A binder for this site on the bacterial addiction module antidote protein of the HigA family must deal with two kinds of chemistry at once. The largely helical surface mixes nonpolar side chains, which favor burial, with acidic ones, which are costly to strip of water unless a polar partner replaces it.

The target sequence is: MARNENRRPPVHPGEILKHDFLEELEVTPYRLAKDIHVPTNRITGIVNETRAITADTALRLGRYFGTSAEMWLNLQSDYELELVRRQHGSDIDKIAAFG

The starting binder is a nanobody (VHH): EVQLVESGGGLVQAGDSLRLSCTASGRTSSIYLMAWFRQAPGKEREFVSVILNYGVVLDYADSVRGRFSISADSAKNTVYLQMNSLKPEDTAVYYCAVALKGRLLGFRREEPYDHWGQGTQVTVSS

This is the structural model for those sequences.
């Protein structure tokens, strides 16, 4: 039984890249990697949700797809915050605000 | 079809906050992107912010970044725009817009959005 069948996982930016860009535009991970001049495993890692979108990748994706780089970075930041919140939220909530 | 109703507009003073709501009804299961645009007098309608139906904020216009916050309540089919530190330059009619699945590219432009509300007036005075 898949662990997330009863929970909604945080949305990795790779899910957006795969379904909303690559599949929609019929662009393979290989073609994308070639066209934006990165190794193919950078793209497949993002698509398979094992690799983060860095600023370098966000700028290249933004240029290629006509979006801002900030779009990709916001997706990554939101994912990371949610992931950390789920894993460490109670510990973080114990930190007293400065002043 | 999908029907969109904005609410929450009004007259406020510079520095105030205001929260807009947009409720979708009809065939809402295919809604993919939910966005806010605005149109100031004598200007073209411009992008403000956009959220995916999963609740993922995709972007803000530079002019509102840090002051405005978009959020959604999927159970109510409602998107919100929290507007803080309002300026007279924020005076505009604010429009809610939605794109159905498969309409992603160009989300900062109007053409992907299939349905629009009638708008709600926000006026910020000094």
């Amino acid at each position: 039984m898949a662990r997330n069948e009863n929970r909604r996982p945080p949305v990795h930016p790779g899910e957006i890249l795969k379904h909303d860009f690559l599949e929609e535009l019929e662009v393979t991970p290989y073609r994308l990697a070639k066209d934006i001049h990165v190794p193919t495993n950078r793209i497949t890692g993002i698509v398979n949700e094992t690799r983060a979108i860095t600023a370098d990748t966000a700028l290249r994706l933004g240029r290629y797809f006509g979006t801002s780089a900030e779009m990709w970075l916001n997706l990554q930041s939101d994912y990371e915050l949610e992931l950390v919140r789920r894993q460490h939220g109670s510990d973080i909530d114990k930190i007293a605000a400065f002043g | 079809e999908v029907q969109l109703v904005e609410s929450g507009g009004g007259l406020v003073q510079a520095g105030d906050s205001l929260r807009l709501s947009c409720t979708a009804s009809g065939r809402t299961s295919s809604i993919y992107l939910m966005a806010w645009f605005r149109q100031a007098p004598g200007k073209e309608r411009e992008f403000v912010s956009v959220i995916l139906n999963y609740g993922v904020v995709l972007d803000y216009a530079d002019s509102v970044r840090g002051r405005f916050s978009i959020s959604a309540d999927s159970a109510k089919n409602t998107v919100y725009l929290q507007m803080n530190s309002l300026k007279p330059e924020d005076t505009a009619v604010y429009y809610c817009a939605v794109a159905l699945k498969g309409r992603l590219l160009g989300f900062r432009r109007e053409e992907p959005y299939d349905h629009w509300g009638q708008g709600t007036q926000v006026t910020v005075s000094s």

Numbering is sequential along each chain and follows no antibody scheme. All structures and binding effects here come from computation, not experiment. Each round alters the incumbent, the best design so far.

## Round 1: Y54 and D59

The CDR2 substitutions Y54→Q and D59→S lower predicted affinity. Binder Y54 has no steady contact, whereas D59 hydrogen-bonds to target S68. Serine may be too short to keep that bond, but the variant cannot be placed reliably, and either substitution could be responsible.

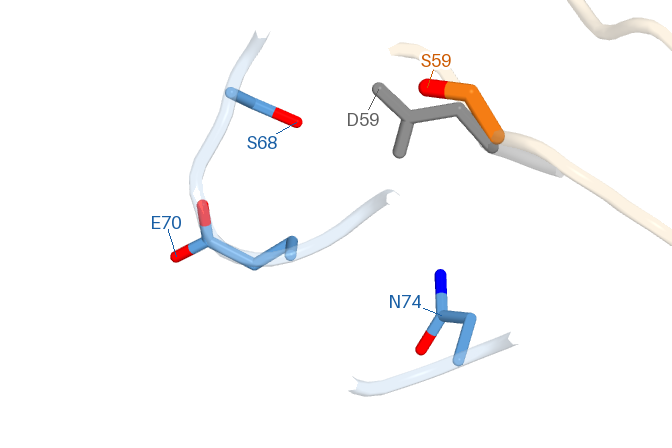
D59→S, laid onto the earlier pose near target S68, E70 and N74, with the old side chain gray, the new one orange and target residues blue. The close-ups each come from a single predicted structure, whose polar contacts are dashed; the text follows the consensus of the predictions, so the two can differ.

## Round 2: Y32 and L105

With Y32→F in CDR1 and L105→S in CDR3, predicted affinity is lower. In the incumbent, Y32 rests against target D20 and hydrogen-bonds to it, while L105 covers target F21 and L25. Losing either the hydroxyl or the nonpolar cover could be costly, though the variant's pose is uncertain.

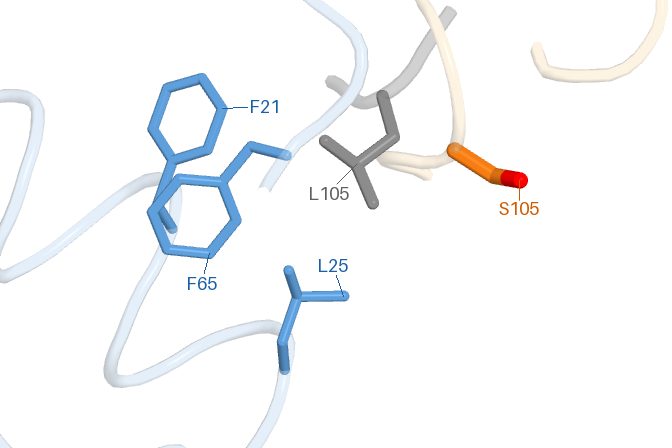
L105→S beside target F21, L25 and F65.

## Round 3: L52

Predicted affinity is lower after L52→D in CDR2. The leucine only grazes target I16, and the variant has no dependable pose. A carboxylate is plausibly unwelcome beside a nonpolar residue on an already acidic surface.

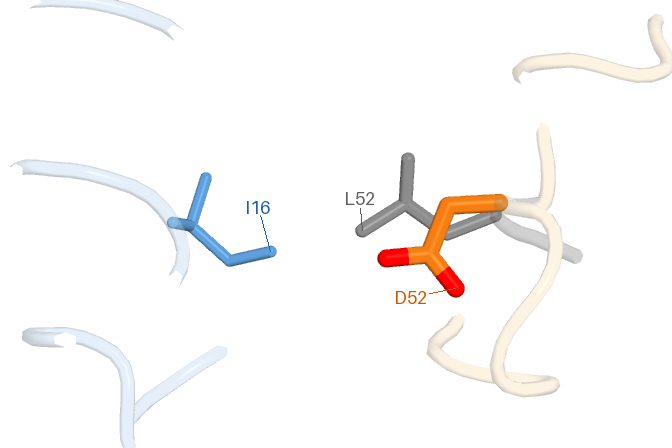
L52→D, laid onto the earlier pose near target I16.

## Round 4: L52

L52→Y leaves predicted affinity about the same. Tyrosine trades a light touch on target I16 for packing against L75. The pose shifts, bringing binder V56 against target N74 and D78 and giving binder V57 a backbone hydrogen bond to N74. These contacts bring no net benefit, so the starting design remains the incumbent.

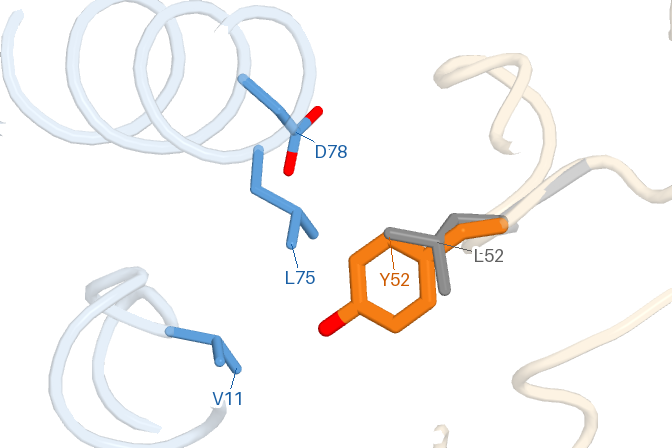
L52→Y near target V11, L75 and D78, with the old binder laid onto the new pose.

## Round 5: G55

G55→R in CDR2 gives higher predicted affinity and is carried forward. Glycine has no steady contact, whereas arginine lies against target D78 and forms a salt bridge with it. As the pose shifts, binder V56 meets target N74 and D78, binder V57 gains a backbone hydrogen bond to N74, and binder F107 leaves target T67. The charge pairing is tempting as an explanation, but the gain could instead come from replacing a flexible glycine and resettling the loop.

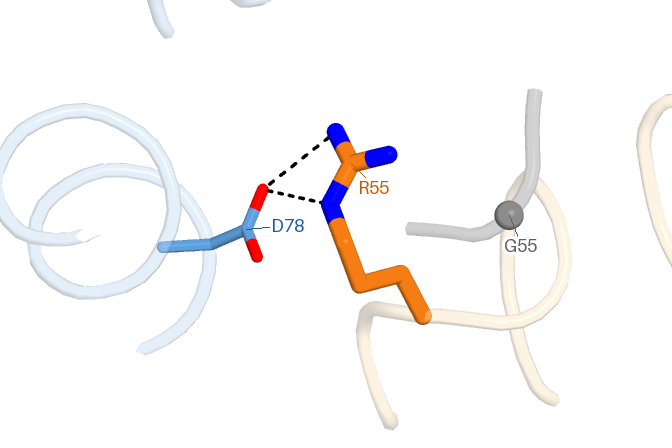
G55→R beside target D78.

## Round 6: F107

Predicted affinity is higher with F107→Y in CDR3, which joins the incumbent. Phenylalanine contacts target M71, while tyrosine reaches both M71 and T67. The pose adjusts: binder V56 leaves target N74, but hydrogen bonds return from binder L58 to N74 and from binder D59 to target S68. A ring tipped with a hydroxyl probably suits this border between nonpolar and polar surface.

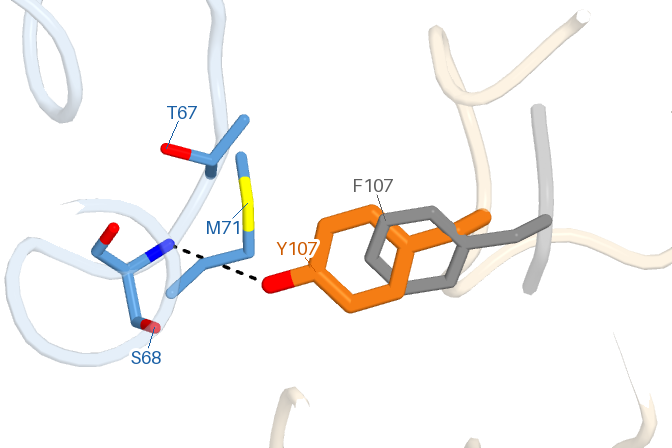
F107→Y beside target T67, S68 and M71.

## Round 7: L105 and R108

Together, L105→W and R108→L yield higher predicted affinity, and both are kept. Tryptophan retains leucine's contacts with target F21 and L25 and extends to D20 and E24. Binder R108 brushes target G66 and S68, and its replacement brushes only G66. The broad indole may bury more surface, but its contribution cannot be separated from that of L108.

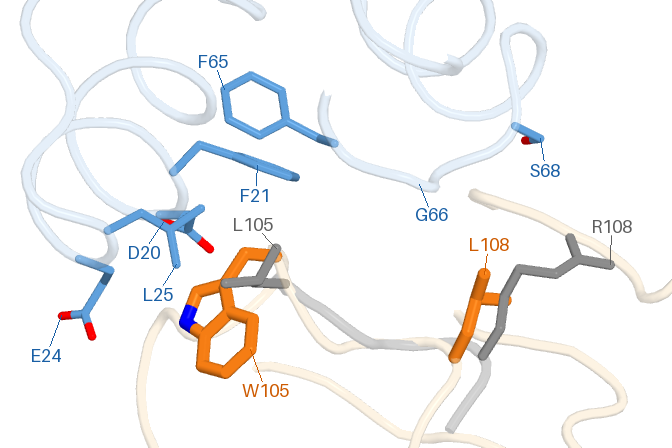
L105→W and R108→L among target D20, F21, E24, L25, F65, G66 and S68.

## Round 8: V56 and L100

The variant carrying V56→I and L100→G has higher predicted affinity and becomes the incumbent. Isoleucine keeps valine's contact with target D78 and, being one carbon larger, also reaches V11. Binder position 100 has no steady contact before or after, and binder L104 loses a contact with target M71. Better nonpolar packing at 56 is a plausible cause, though glycine could also act through the shape of CDR3.

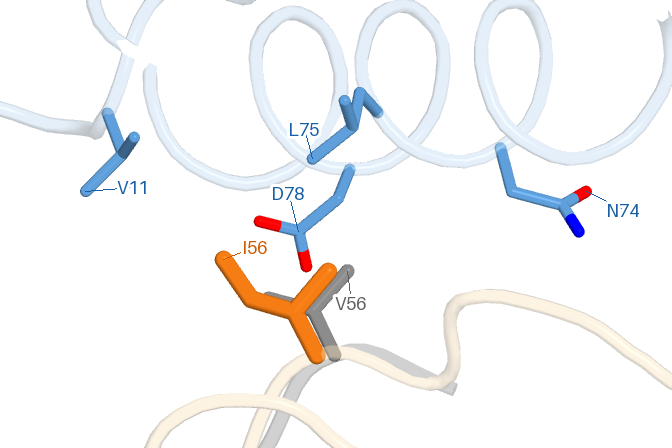
V56→I among target V11, N74, L75 and D78.

## Round 9: L58 and L104

L58→D with L104→F makes predicted affinity far lower. Binder L58 lies against target M71 and L75 and makes a backbone hydrogen bond to N74, while aspartate scarcely reaches M71. Binder L104 spans target I16, D20 and F21, while phenylalanine keeps only F21.

In the shifted pose, binder R55 and I56 leave target D78, the arginine moves to target E15, I16 and D20, and binder W105 loses target F21. A charge on nonpolar surface, an ill-fitting ring or both could drive this disruption.

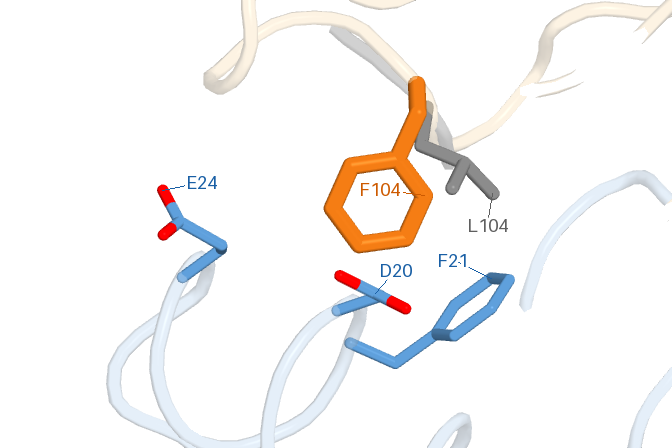
L104→F near target D20, F21 and E24, with the old binder laid onto the new pose.

## Round 10: L52 and L108

After L52→F and L108→P, predicted affinity is much lower. Phenylalanine presses on target I16, which leucine only grazes, while proline gives up target T67 for a faint touch on G66. The binder shifts toward target R8, its Y32 loses target D20, and its framework R65 loses target E70. Added bulk at 52 or a constrained backbone at 108 may displace it.

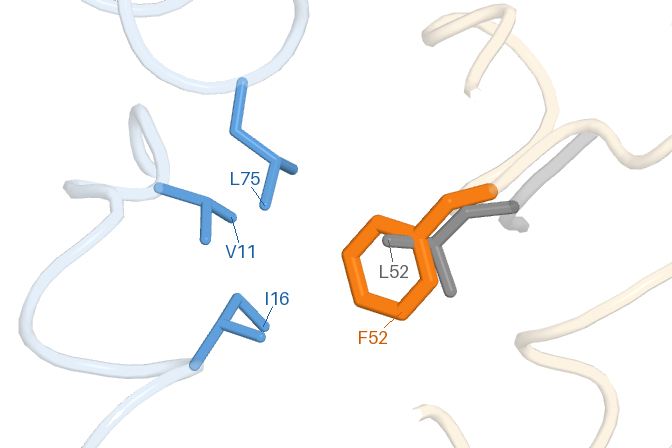
L52→F beside target V11, I16 and L75.

## Round 11: D59

D59→E sends predicted affinity far lower. Both acids hydrogen-bond to target S68, but only aspartate also lies against M71, and binder R65 loses its contact with target E70. Since charge is unchanged, the likely problem is length: one more methylene may spoil a close fit.

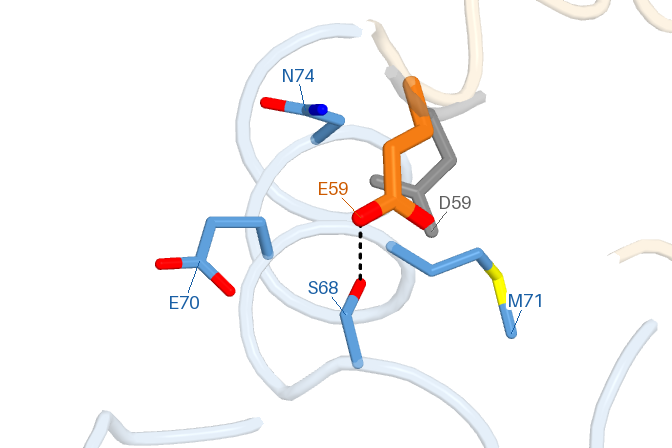
D59→E among target S68, E70, M71 and N74.

## Round 12: R55

With R55→Y, predicted affinity is essentially unchanged, and the incumbent keeps arginine. The salt bridge to target D78 gives way to packing against target R8. Either the new contact compensates or the bridge contributes little.

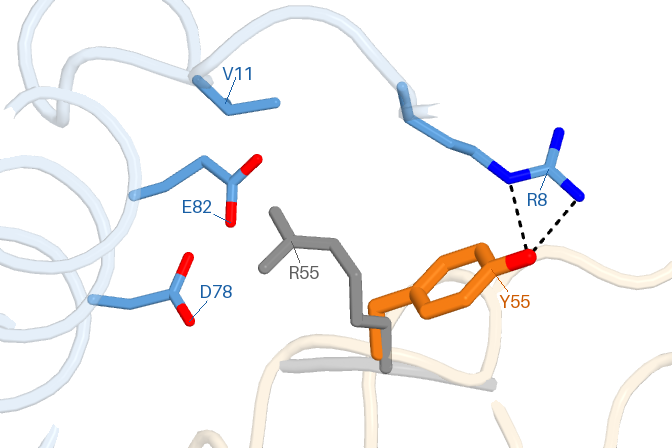
R55→Y near target R8, V11, D78 and E82.

## Round 13: W105

W105→E results in far lower predicted affinity. Tryptophan covers target F21 and L25, whereas the glutamate variant finds no reliable placement. A carboxylate is poor cover for nonpolar side chains, and nearby target D20 and E24 probably repel it.

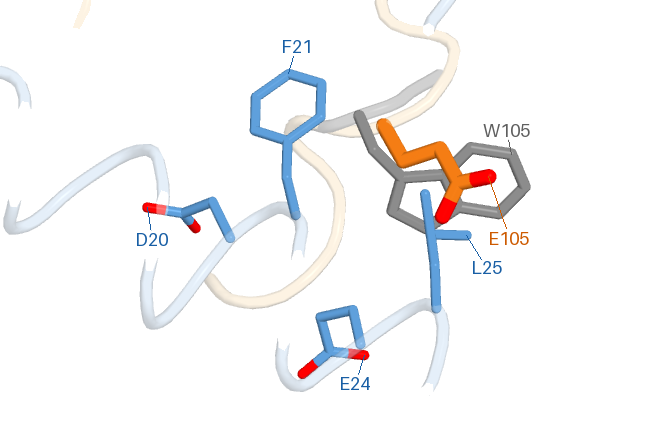
W105→E, laid onto the earlier pose near target D20, F21, E24 and L25.

## Round 14: D59 and G102

Combining D59→E with G102→N leaves predicted affinity far lower than the incumbent's. Glutamate again keeps target S68 but loses M71, and binder R65 leaves target E70. Asparagine settles against target E24, which glycine barely reaches, and binder I56 gains target L75. Since D59→E is so damaging alone, it probably accounts for much of the loss.

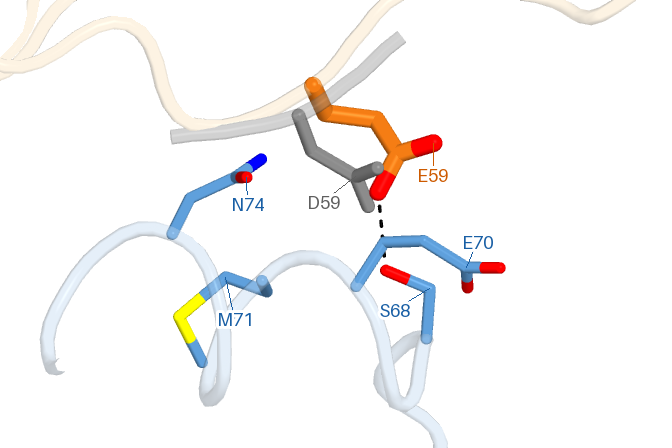
D59→E beside target S68, E70, M71 and N74.

## Round 15: G102

G102→L in CDR3 lowers predicted affinity. Glycine skims target D20 and E24, while leucine makes fuller contact with E24, so the contacts alone do not explain the loss. The loop may need glycine's backbone freedom.

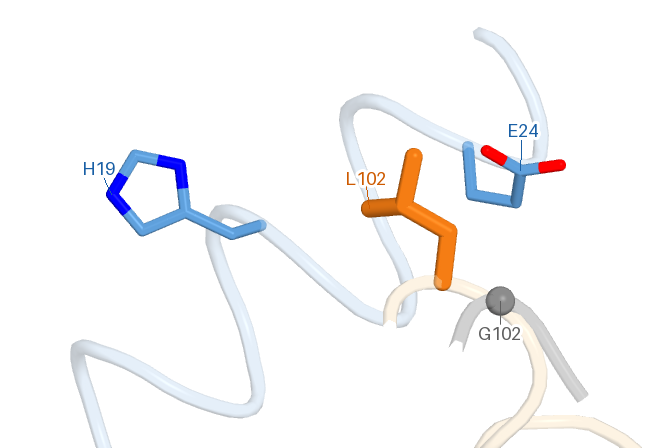
G102→L near target H19 and E24.

## Round 16: W105

W105→P holds predicted affinity about level, so tryptophan stays. Proline contacts the same target residues, F21 and L25, although binder L104 loses target I16. That so small a ring suffices suggests that nonpolar character matters more here than size.

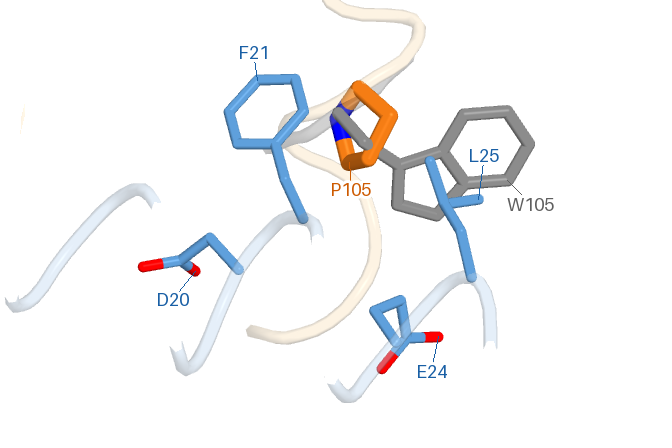
W105→P beside target D20, F21, E24 and L25.

## Round 17: R55

R55→N makes little difference to predicted affinity, and the incumbent stands. The salt bridge to target D78 disappears, and asparagine makes no steady contact in its place. Because arginine, tyrosine and asparagine perform alike, the gain in round 5 may owe more to removing glycine than to adding charge.

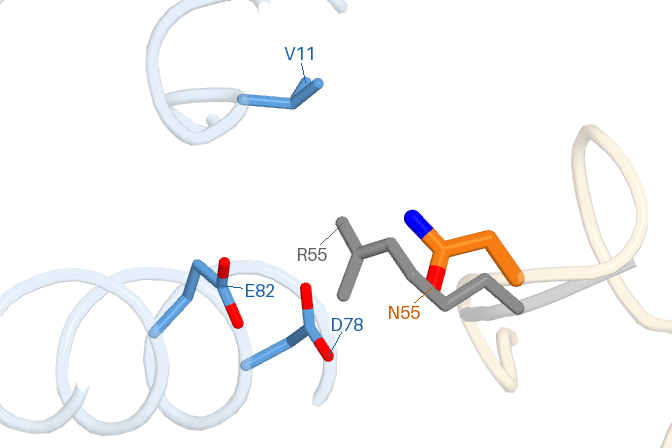
R55→N near target V11, D78 and E82.

## What the target wants

The best design is the incumbent from round 8, which carries G55→R, V56→I, L100→G, L105→W, F107→Y and R108→L. Its predicted affinity is far higher than that of the starting design, and its interface is modelled with confidence.

Its sequence is: EVQLVESGGGLVQAGDSLRLSCTASGRTSSIYLMAWFRQAPGKEREFVSVILNYRIVLDYADSVRGRFSISADSAKNTVYLQMNSLKPEDTAVYYCAVAGKGRLWGYLREEPYDHWGQGTQVTVSS

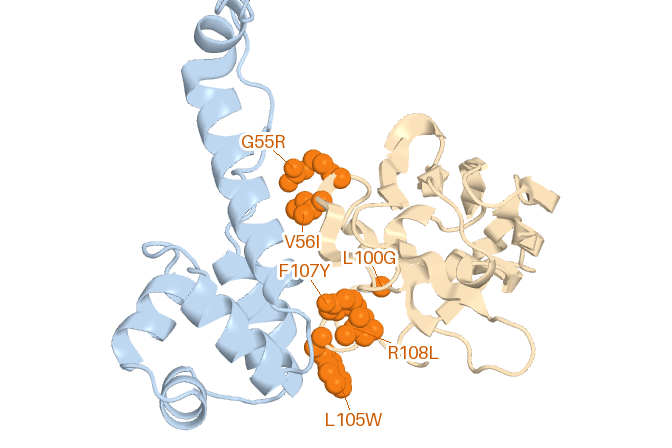
The final complex, with the target pale blue, the binder pale orange and the side chains that differ from the start as orange spheres.

The predictions favor nonpolar cover over two patches. On one, binder L104 and W105 lie across target I16, F21 and L25, with proline also acceptable at 105. On the other, binder L58 and Y107 cover target T67, M71 and L75. Tyrosine is preferred to phenylalanine at 107, where in the final model it also hydrogen-bonds to the backbone of target S68. Binder I56 and L108 add packing on target V11 and T67, respectively, though neither is tested alone.

Among polar positions, the predictions favor keeping binder Y32 against target D20 and, more clearly, aspartate at 59 against target S68. Binder position 55 accepts varied side chains, while 102 does best as glycine among those tried.

They disfavor acids at binder positions 52 and 105, and probably 58, as well as the longer acid at 59. Serine at 105, phenylalanine at 52 or 104 and proline at 108 are suspect, but each appears only alongside another substitution.